# Reshaping a nanobody against a Streptomyces carrier domain

The nanobody covers a mostly helical surface on its target, a carrier domain-containing protein from Streptomyces. A hydrophobic patch built around a phenylalanine runs into a pair of arginines, and beyond them lies a loop.

Target sequence: MTAGPRAGELTEPYERRIAEIWTAALGVPVTTAGHDFFAGGGDSFQAALATAQVRREWGLEITVQLLIDHPVVGDFADRVAQFVEEQ

Starting nanobody: EVQLVESGGGLVQPGGSLRLSCAASGFTISDYYMSWVRQAPGKGLEWIGEILLNGDTFYNPSLKSLVTISRDNSKNTLYLQMNSLRAEDTATYYCTADKLDYNPNIGQFDYWGQGTTVTVSS

Structure prediction before any mutation:
Amino acid sequence: MTAGPRAGELTEPYERRIAEIWTAALGVPVTTAGHDFFAGGGDSFQAALATAQVRREWGLEITVQLLIDHPVVGDFADRVAQFVEEQ
Amino acid sequence: EVQLVESGGGLVQPGGSLRLSCAASGFTISDYYMSWVRQAPGKGLEWIGEILLNGDTFYNPSLKSLVTISRDNSKNTLYLQMNSLRAEDTATYYCTADKLDYNPNIGQFDYWGQGTTVTVSS
Repeated sequence: MTAGPRAGELTEPYERRIAEIWTAALGVPVTTAGHDFFAGGGDSFQAALATAQVRREWGLEITVQLLIDHPVVGDFADRVAQFVEEQ
Repeated sequence: EVQLVESGGGLVQPGGSLRLSCAASGFTISDYYMSWVRQAPGKGLEWIGEILLNGDTFYNPSLKSLVTISRDNSKNTLYLQMNSLRAEDTATYYCTADKLDYNPNIGQFDYWGQGTTVTVSS
């Protein structure tokens, strides 16, 4: 069951784990579902590192483009969850 | 043992072109996500682009018009073609390889080359 608006808390297992992955790649805490990877100071190398870990974590063939298209952590997590369930 | 060795760096004039090579040994490059990354002097790392297992390529939007990534599976070699080079393209260029395996080290690619240096200067 997903939480409400993206500005709120991290409530989904995918959101929480992806927030941890983004935190490690960015070197700053990602603590809300509304965190924007790039507006929050992230760069292309950090996005590539985060994407690589998501690939490894869930066995997905995603690219950095997914993060570029869905830079808010909650939105990104929804897309990852969708891909995992489609496998 | 896995090894990535970049070559083809050197001095090039502004507006010029250069092709970098990344020779891989110890693994088959088409089984890995391969990418190019660069670091300009005194700057952080910048992701250039990647080639997926199926051969599709994706690029940093800020560099898309300047670079092309390709691979030659028969030579187990990854390439970076760079065109219309400018002073800001002066950097050490690295190739990387990443595999769909469990890896507890978030923030790292599995394998890195030693890098090759490109200097764009008149």

Numbering runs sequentially along each chain rather than by an antibody scheme. Target residues are always identified as such, and all others belong to the binder.

At the start, framework residues V37, L45 and W112 gather with F109 of CDR3 around target F45, while W47 lies against target S44, A48 and V64. E50 in CDR2 forms a salt bridge with target R55, and D98 in CDR3 forms one with target R56. All structures and binding changes here are computed, reflecting how a structure prediction rates each variant's interface rather than any measurement.

## Round 1: F58H+N103H+G107L

With F58H+N103H+G107L, the nanobody is expected to be a stronger binder and becomes the running best. In CDR3, G107 only grazes target L49, whereas leucine reaches target A24, A25, L49 and Q53, taking over the A24 contact from I106. H58 in CDR2 stays on target T63, H103 sits more loosely against target R56, and Y102 gains target E57. Covering the nonpolar patch plausibly helps, though no mutation is isolated.

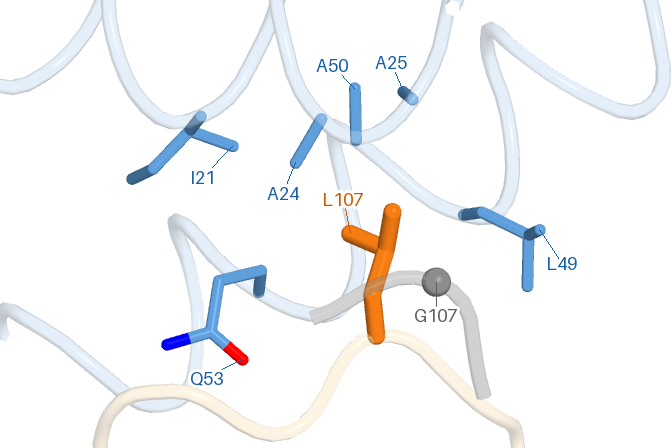
G107L among target A24, A25, L49 and Q53, with the old side chain gray, the new one orange and target residues blue. Each close-up shows one of several predicted models, with close polar atoms joined by dashes; some don't hold up in repeat predictions, and the text doesn't count them.

## Round 2: E50Y+F109W

E50Y+F109W is expected to give a far weaker binder and is dropped. In the running best, E50 pairs with target R55 and hydrogen-bonds to the backbone of target V64, while F109 nestles among target F45, A48, L49 and A52. The variant cannot be placed reliably. Either larger ring might crowd its site.

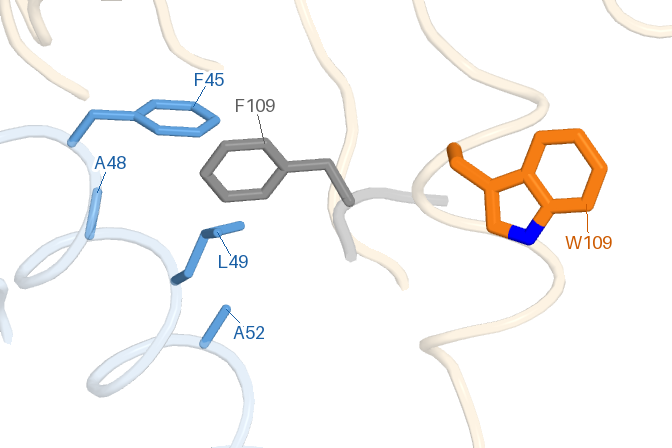
F109W laid onto the earlier pose, beside target F45, A48, L49 and A52.

## Round 3: E50Y+L53Y

The CDR2 pair E50Y+L53Y is also expected to make a far weaker binder, so the running best stands. Again the prediction settles on no dependable arrangement. Because L53 only brushes target E61, suspicion falls on losing the polar contacts of E50, although the pair cannot establish that.

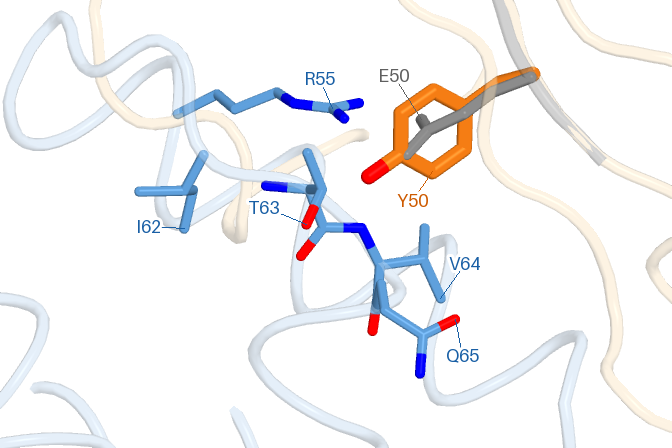
E50Y superimposed on the earlier pose, near target R55, T63, V64 and Q65.

## Round 4: E50F

E50F alone yields what is expected to be a far weaker binder, and it is discarded. This single mutation is enough to leave the binding geometry uncertain. Phenylalanine can neither pair with target R55 nor hydrogen-bond through its side chain to target V64, so lost polarity, added bulk or both are the likely cause.

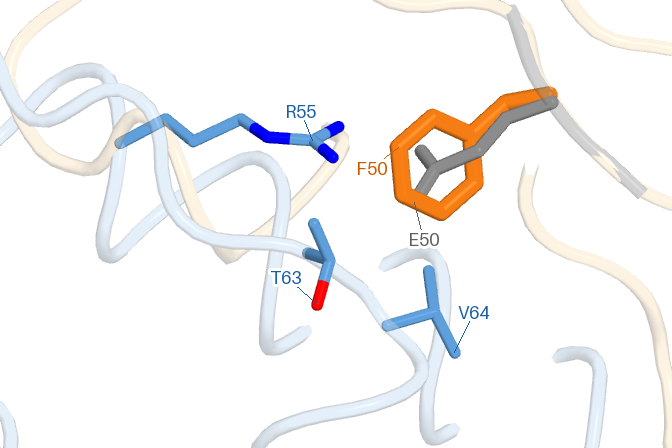
E50F laid onto the earlier pose, with target R55, T63 and V64.

## Round 5: H58L+D98Q+L107V

A far weaker binder is expected from H58L+D98Q+L107V, which is not kept. The nanobody docks differently, with L58 against target G59 and E61 instead of target T63. Q98 offers target R56 a hydrogen bond in place of a salt bridge, and the shorter V107 loses target A24 and A25. Any of these could contribute.

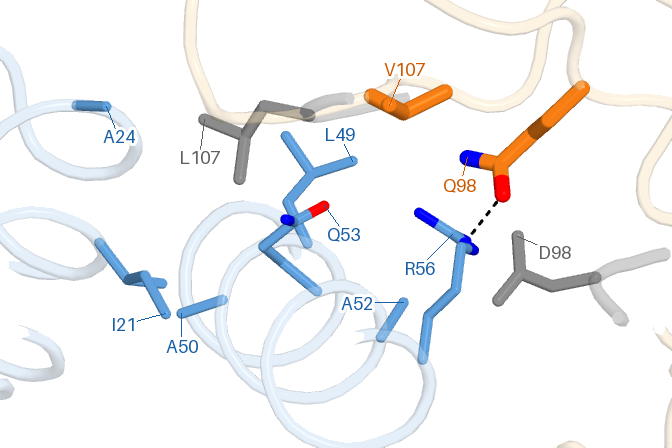
L107V and D98Q with target A24, L49, Q53 and R56.

## Round 6: H103N+I106P

H103N+I106P, both in CDR3, leaves predicted binding about the same and is not carried forward. N103 settles against target R56 and P106 against target Q53, firming up light contacts. Meanwhile Y102 loses target E57 and F109 loses target A52, so gains and losses may cancel.

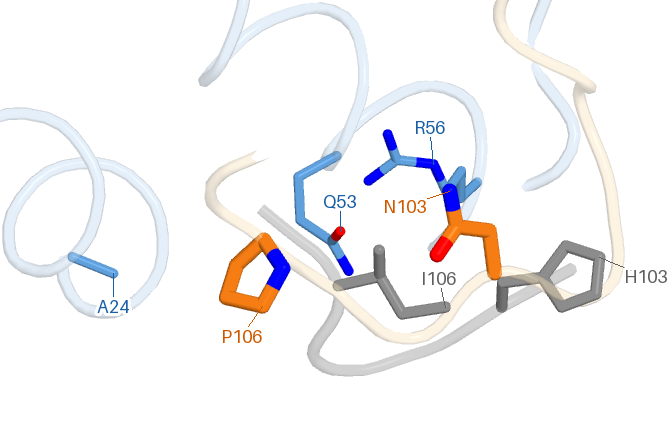
I106P and H103N beside target A24, Q53 and R56.

## Round 7: L52E+L100E

The L52E+L100E variant is expected to be a much weaker binder and is set aside. E52 in CDR2 still meets target T63 and E100 in CDR3 still meets target R55, but E100 now places a negative charge near target E61. Y102 also loses target E57. Repulsion and the cost of partly burying carboxylates where leucines sat are reasonable explanations.

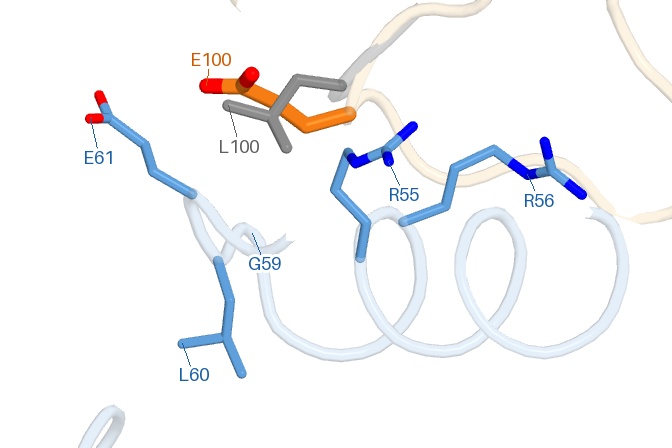
L100E with target R55, G59, L60 and E61.

## Round 8: Y33R+Y102F+L107F

Y33R+Y102F+L107F is expected to be a far weaker binder than the running best, which stays. Beforehand, Y33 in CDR1 lies against target R55 and E61, Y102 against target E57, and L107 on its nonpolar patch. The variant has no trustworthy placement, so repulsion between R33 and target R55, or crowding by F107, remains conjecture.

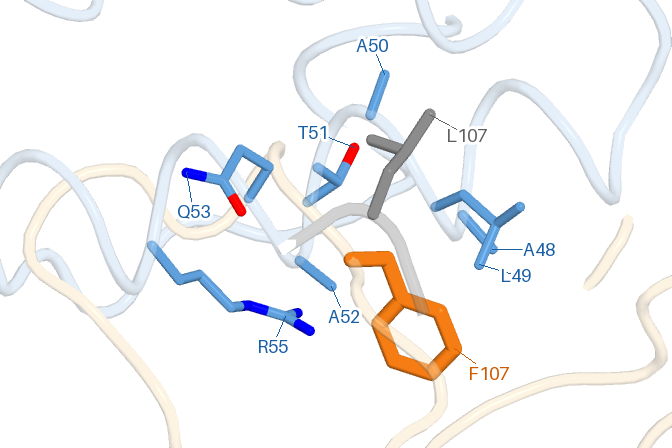
L107F superimposed on the earlier pose, near target A48, L49, A52 and Q53.

## Round 9: H58F+K99G+P104S

Little change in binding is expected from H58F+K99G+P104S, and it is not adopted. Either ring at 58 rests on target T63. In CDR3, position 99 only skims target R56 before and after, and S104 gives up proline's faint contacts with target Q53 and E57. The backbone hydrogen bond from Q108 to target R56 disappears without evident cost.

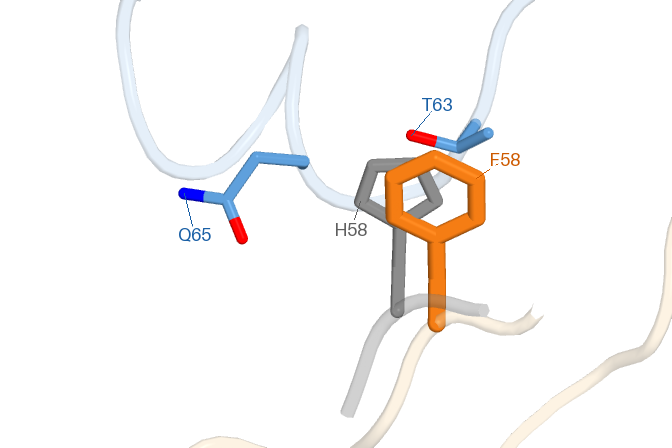
H58F beside target T63 and Q65.

## Round 10: Y102K+Q108W

With Y102K+Q108W in CDR3, the design is expected to bind about as well as the running best, which is retained. K102 leaves target E57 and just reaches target R56. W108 makes glancing contact with target L49 and R56, where Q108 had its backbone hydrogen bond. Both side chains seem peripheral enough to tolerate quite different chemistry.

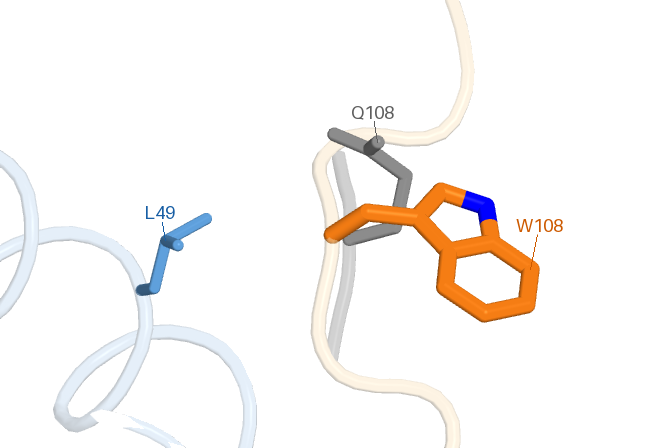
Q108W next to target L49.

## Round 11: H58F+K99T+H103N

H58F+K99T+H103N is expected to produce a weaker binder and is dropped. The mutated residues keep much the same contacts, with target T63, R56 and Q53, so they explain little directly. The losses lie elsewhere: the hydrogen bonds from framework N60 to target S44 and from Q108 to target R56, and the contact of L100 with target R55. A subtle shift in seating may be responsible.

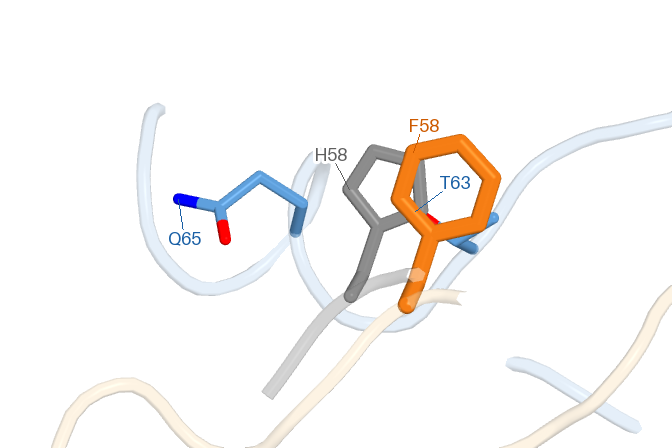
H58F with target T63 and Q65.

## Round 12: L53T

L53T makes no appreciable difference to predicted binding, and leucine stays. Threonine turns a marginal contact with target E61 into a hydrogen bond. Such a bond may gain little because both partners could otherwise bond to water.

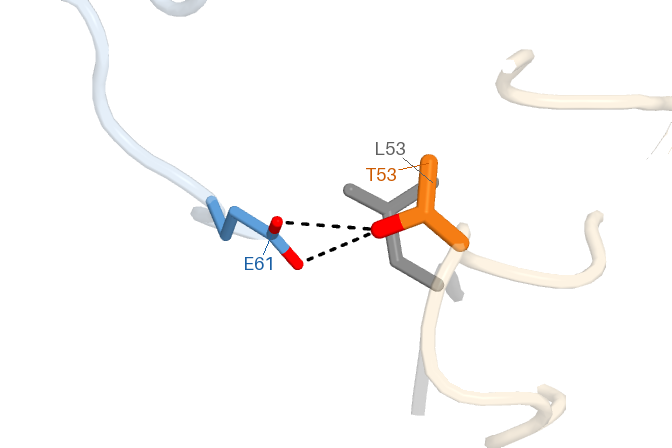
L53T beside target E61.

## Round 13: E50W+L107W+D110W

The triple mutant E50W+L107W+D110W is expected to be a far weaker binder and goes no further. The nanobody sits differently, with W50 and W107 both against target F45, away from their positions' former partners. Position 110 in CDR3, previously without a consistent contact, now meets target R55, E61 and I62. The original arrangement probably cannot accommodate so much bulk, and the polar contacts of E50 are gone too.

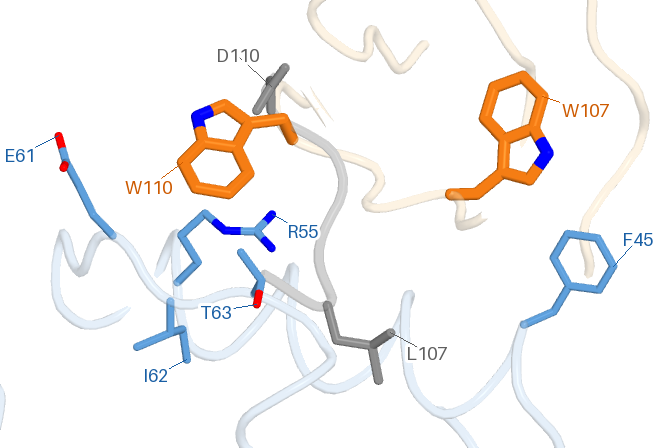
L107W and D110W, with the old binder laid onto the new pose, near target F45, R55, E61 and I62.

## Round 14: Y33I

Y33I is expected to make a stronger binder, and it joins the running best. Isoleucine keeps the contact with target R55 but lets go of target E61, against which L53 now rests more fully. The gain belongs to this one mutation, although the contacts do not fully explain it. A compact aliphatic side chain may let its neighbours fit the target loop better.

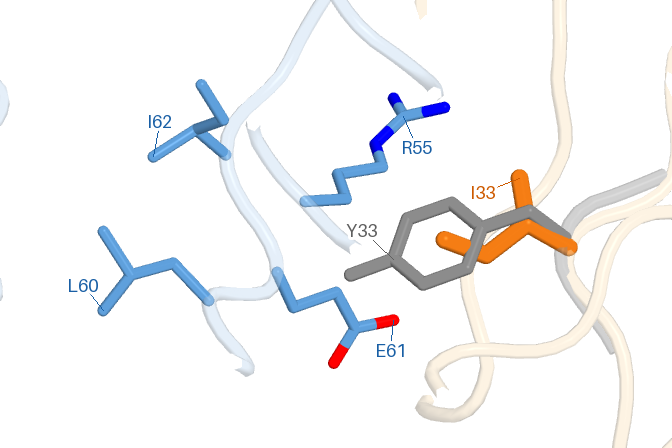
Y33I among target R55, L60, E61 and I62.

## Round 15: Y102K

On the new running best, Y102K is expected to leave binding essentially unchanged and is not kept. The contact moves from target E57 to target G59, and lysine forms no salt bridge with the glutamate. As in round 10, the aromatic ring appears dispensable.

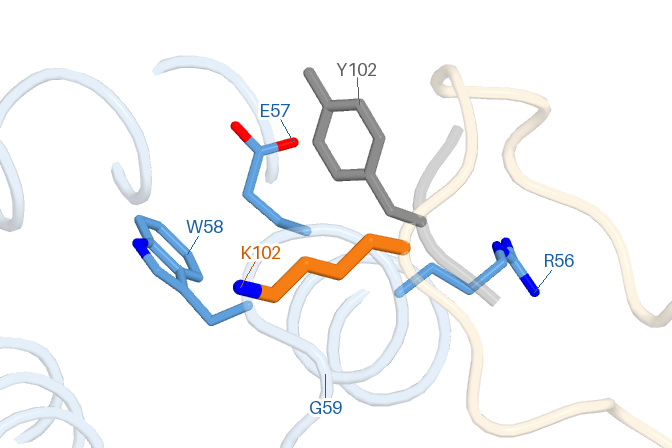
Y102K near target R56, E57, W58 and G59.

## Round 16: L100P+N105P

Neither a stronger nor a weaker binder is expected from L100P+N105P, so the running best holds. L100 by now spans target R55, G59, L60 and E61, of which proline retains only the arginine. Closer contacts of P105, also in CDR3, with target Q53 and of E50 with target V64 may compensate, as might a stiffer loop.

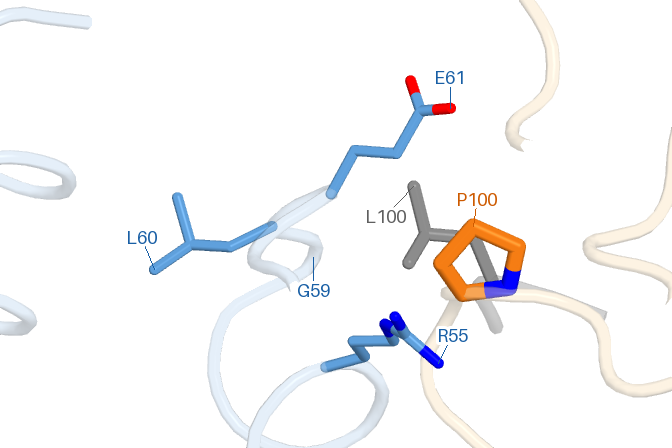
L100P with target R55, G59, L60 and E61.

## Round 17: D98W+P104K

D98W+P104K is expected to be a much weaker binder and is discarded. W98 leans on target A52 and R55 but cannot form the salt bridge to target R56, which D110 picks up instead. K104, at a previously free position, only brushes target Q53 and R56. E50 loses its hydrogen bond to target V64 and H103 its contact with target R56. Removing an acid and adding a base near two arginines is plausibly unfavorable, as is the extra bulk.

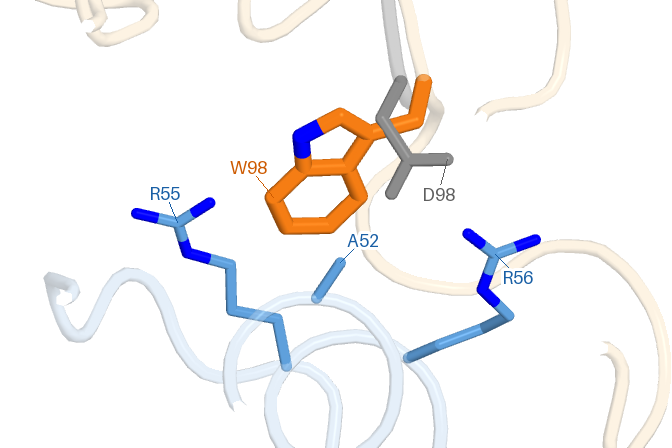
D98W beside target A52, R55 and R56.

## Round 18: E50Y+D101W+Q108F

For E50Y+D101W+Q108F the expectation is a far weaker binder, and the running best is unchanged. No reliable complex emerges. In the running best, D101 in CDR3 merely grazes target R56, and Q108 bonds to it through the backbone. The result fits every other aromatic tried at 50, though the accompanying mutations may add to it.

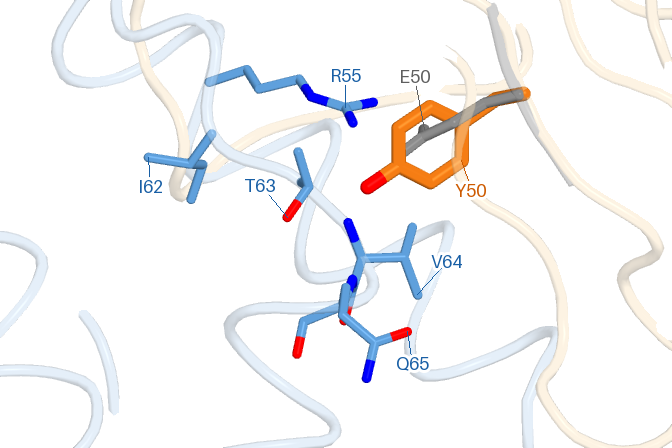
E50Y laid onto the earlier pose, with target R55, T63, V64 and Q65.

## Round 19: L100W+I106P

L100W+I106P is expected to give a stronger binder and becomes the running best. W100 covers target R55, G59, L60 and E61 as leucine does, and adds a hydrogen bond to the backbone of target G59. P106 lightly touches target Q53. I33 gains target E61, W47 gains target I68, and E50 gains target T63 while losing its salt bridge to target R55. The indole, a broad surface with a hydrogen-bond donor, is the likelier contributor, but it is not tested alone.

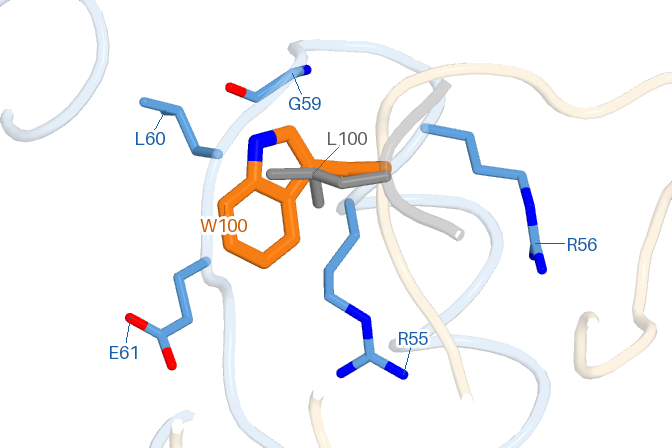
L100W against target R55, G59, L60 and E61.

## The final design

The overall best carries Y33I+F58H+L100W+N103H+I106P+G107L, accumulated in rounds 1, 14 and 19. It is expected to be a far stronger binder than the starting nanobody, and its interface is predicted with confidence.

Final sequence: EVQLVESGGGLVQPGGSLRLSCAASGFTISDYIMSWVRQAPGKGLEWIGEILLNGDTHYNPSLKSLVTISRDNSKNTLYLQMNSLRAEDTATYYCTADKWDYHPNPLQFDYWGQGTTVTVSS

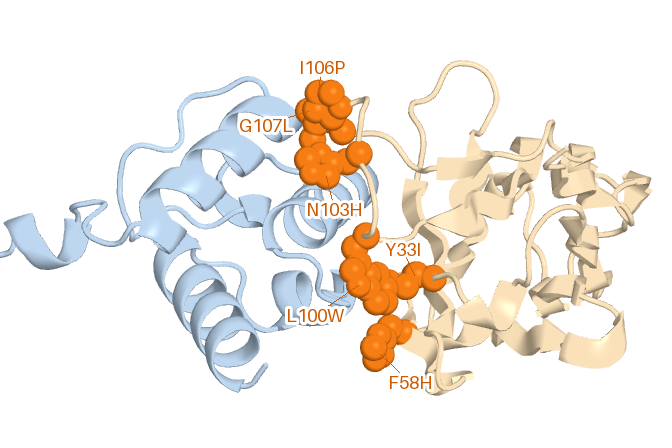
The whole final complex, with the target pale blue, the binder pale orange and side chains that differ from the start as orange spheres.

## What this target wants from a binder

The predictions favor a hydrophobic core in which V37, L45, F109 and W112 surround target F45, with W47 alongside, although this core is hardly probed by mutation. Leucine at 107 extends the coverage to target A24, A25 and L49. Valine, phenylalanine and tryptophan there appear only in far weaker predicted binders, always with other mutations.

Beside the core, they favor glutamate at 50 and aspartate at 98. In the final model, D98 pairs with target R55 and R56, while E50 hydrogen-bonds to the backbone of target V64 and Q65. Since E50 ends without its salt bridge, its size and hydrogen bonding may matter more than that pairing. Against target R55 and the adjoining loop, the preferred side chains are uncharged: isoleucine at 33, leucine at 52 and tryptophan at 100.

The predictions argue against aromatics at 50 and, less directly, against removing the acid at 98 or introducing acids at 52 and 100. Peripheral positions such as 53 and 102 accept some substitutions, but an extra hydrogen bond or a new charge there brings no expected gain.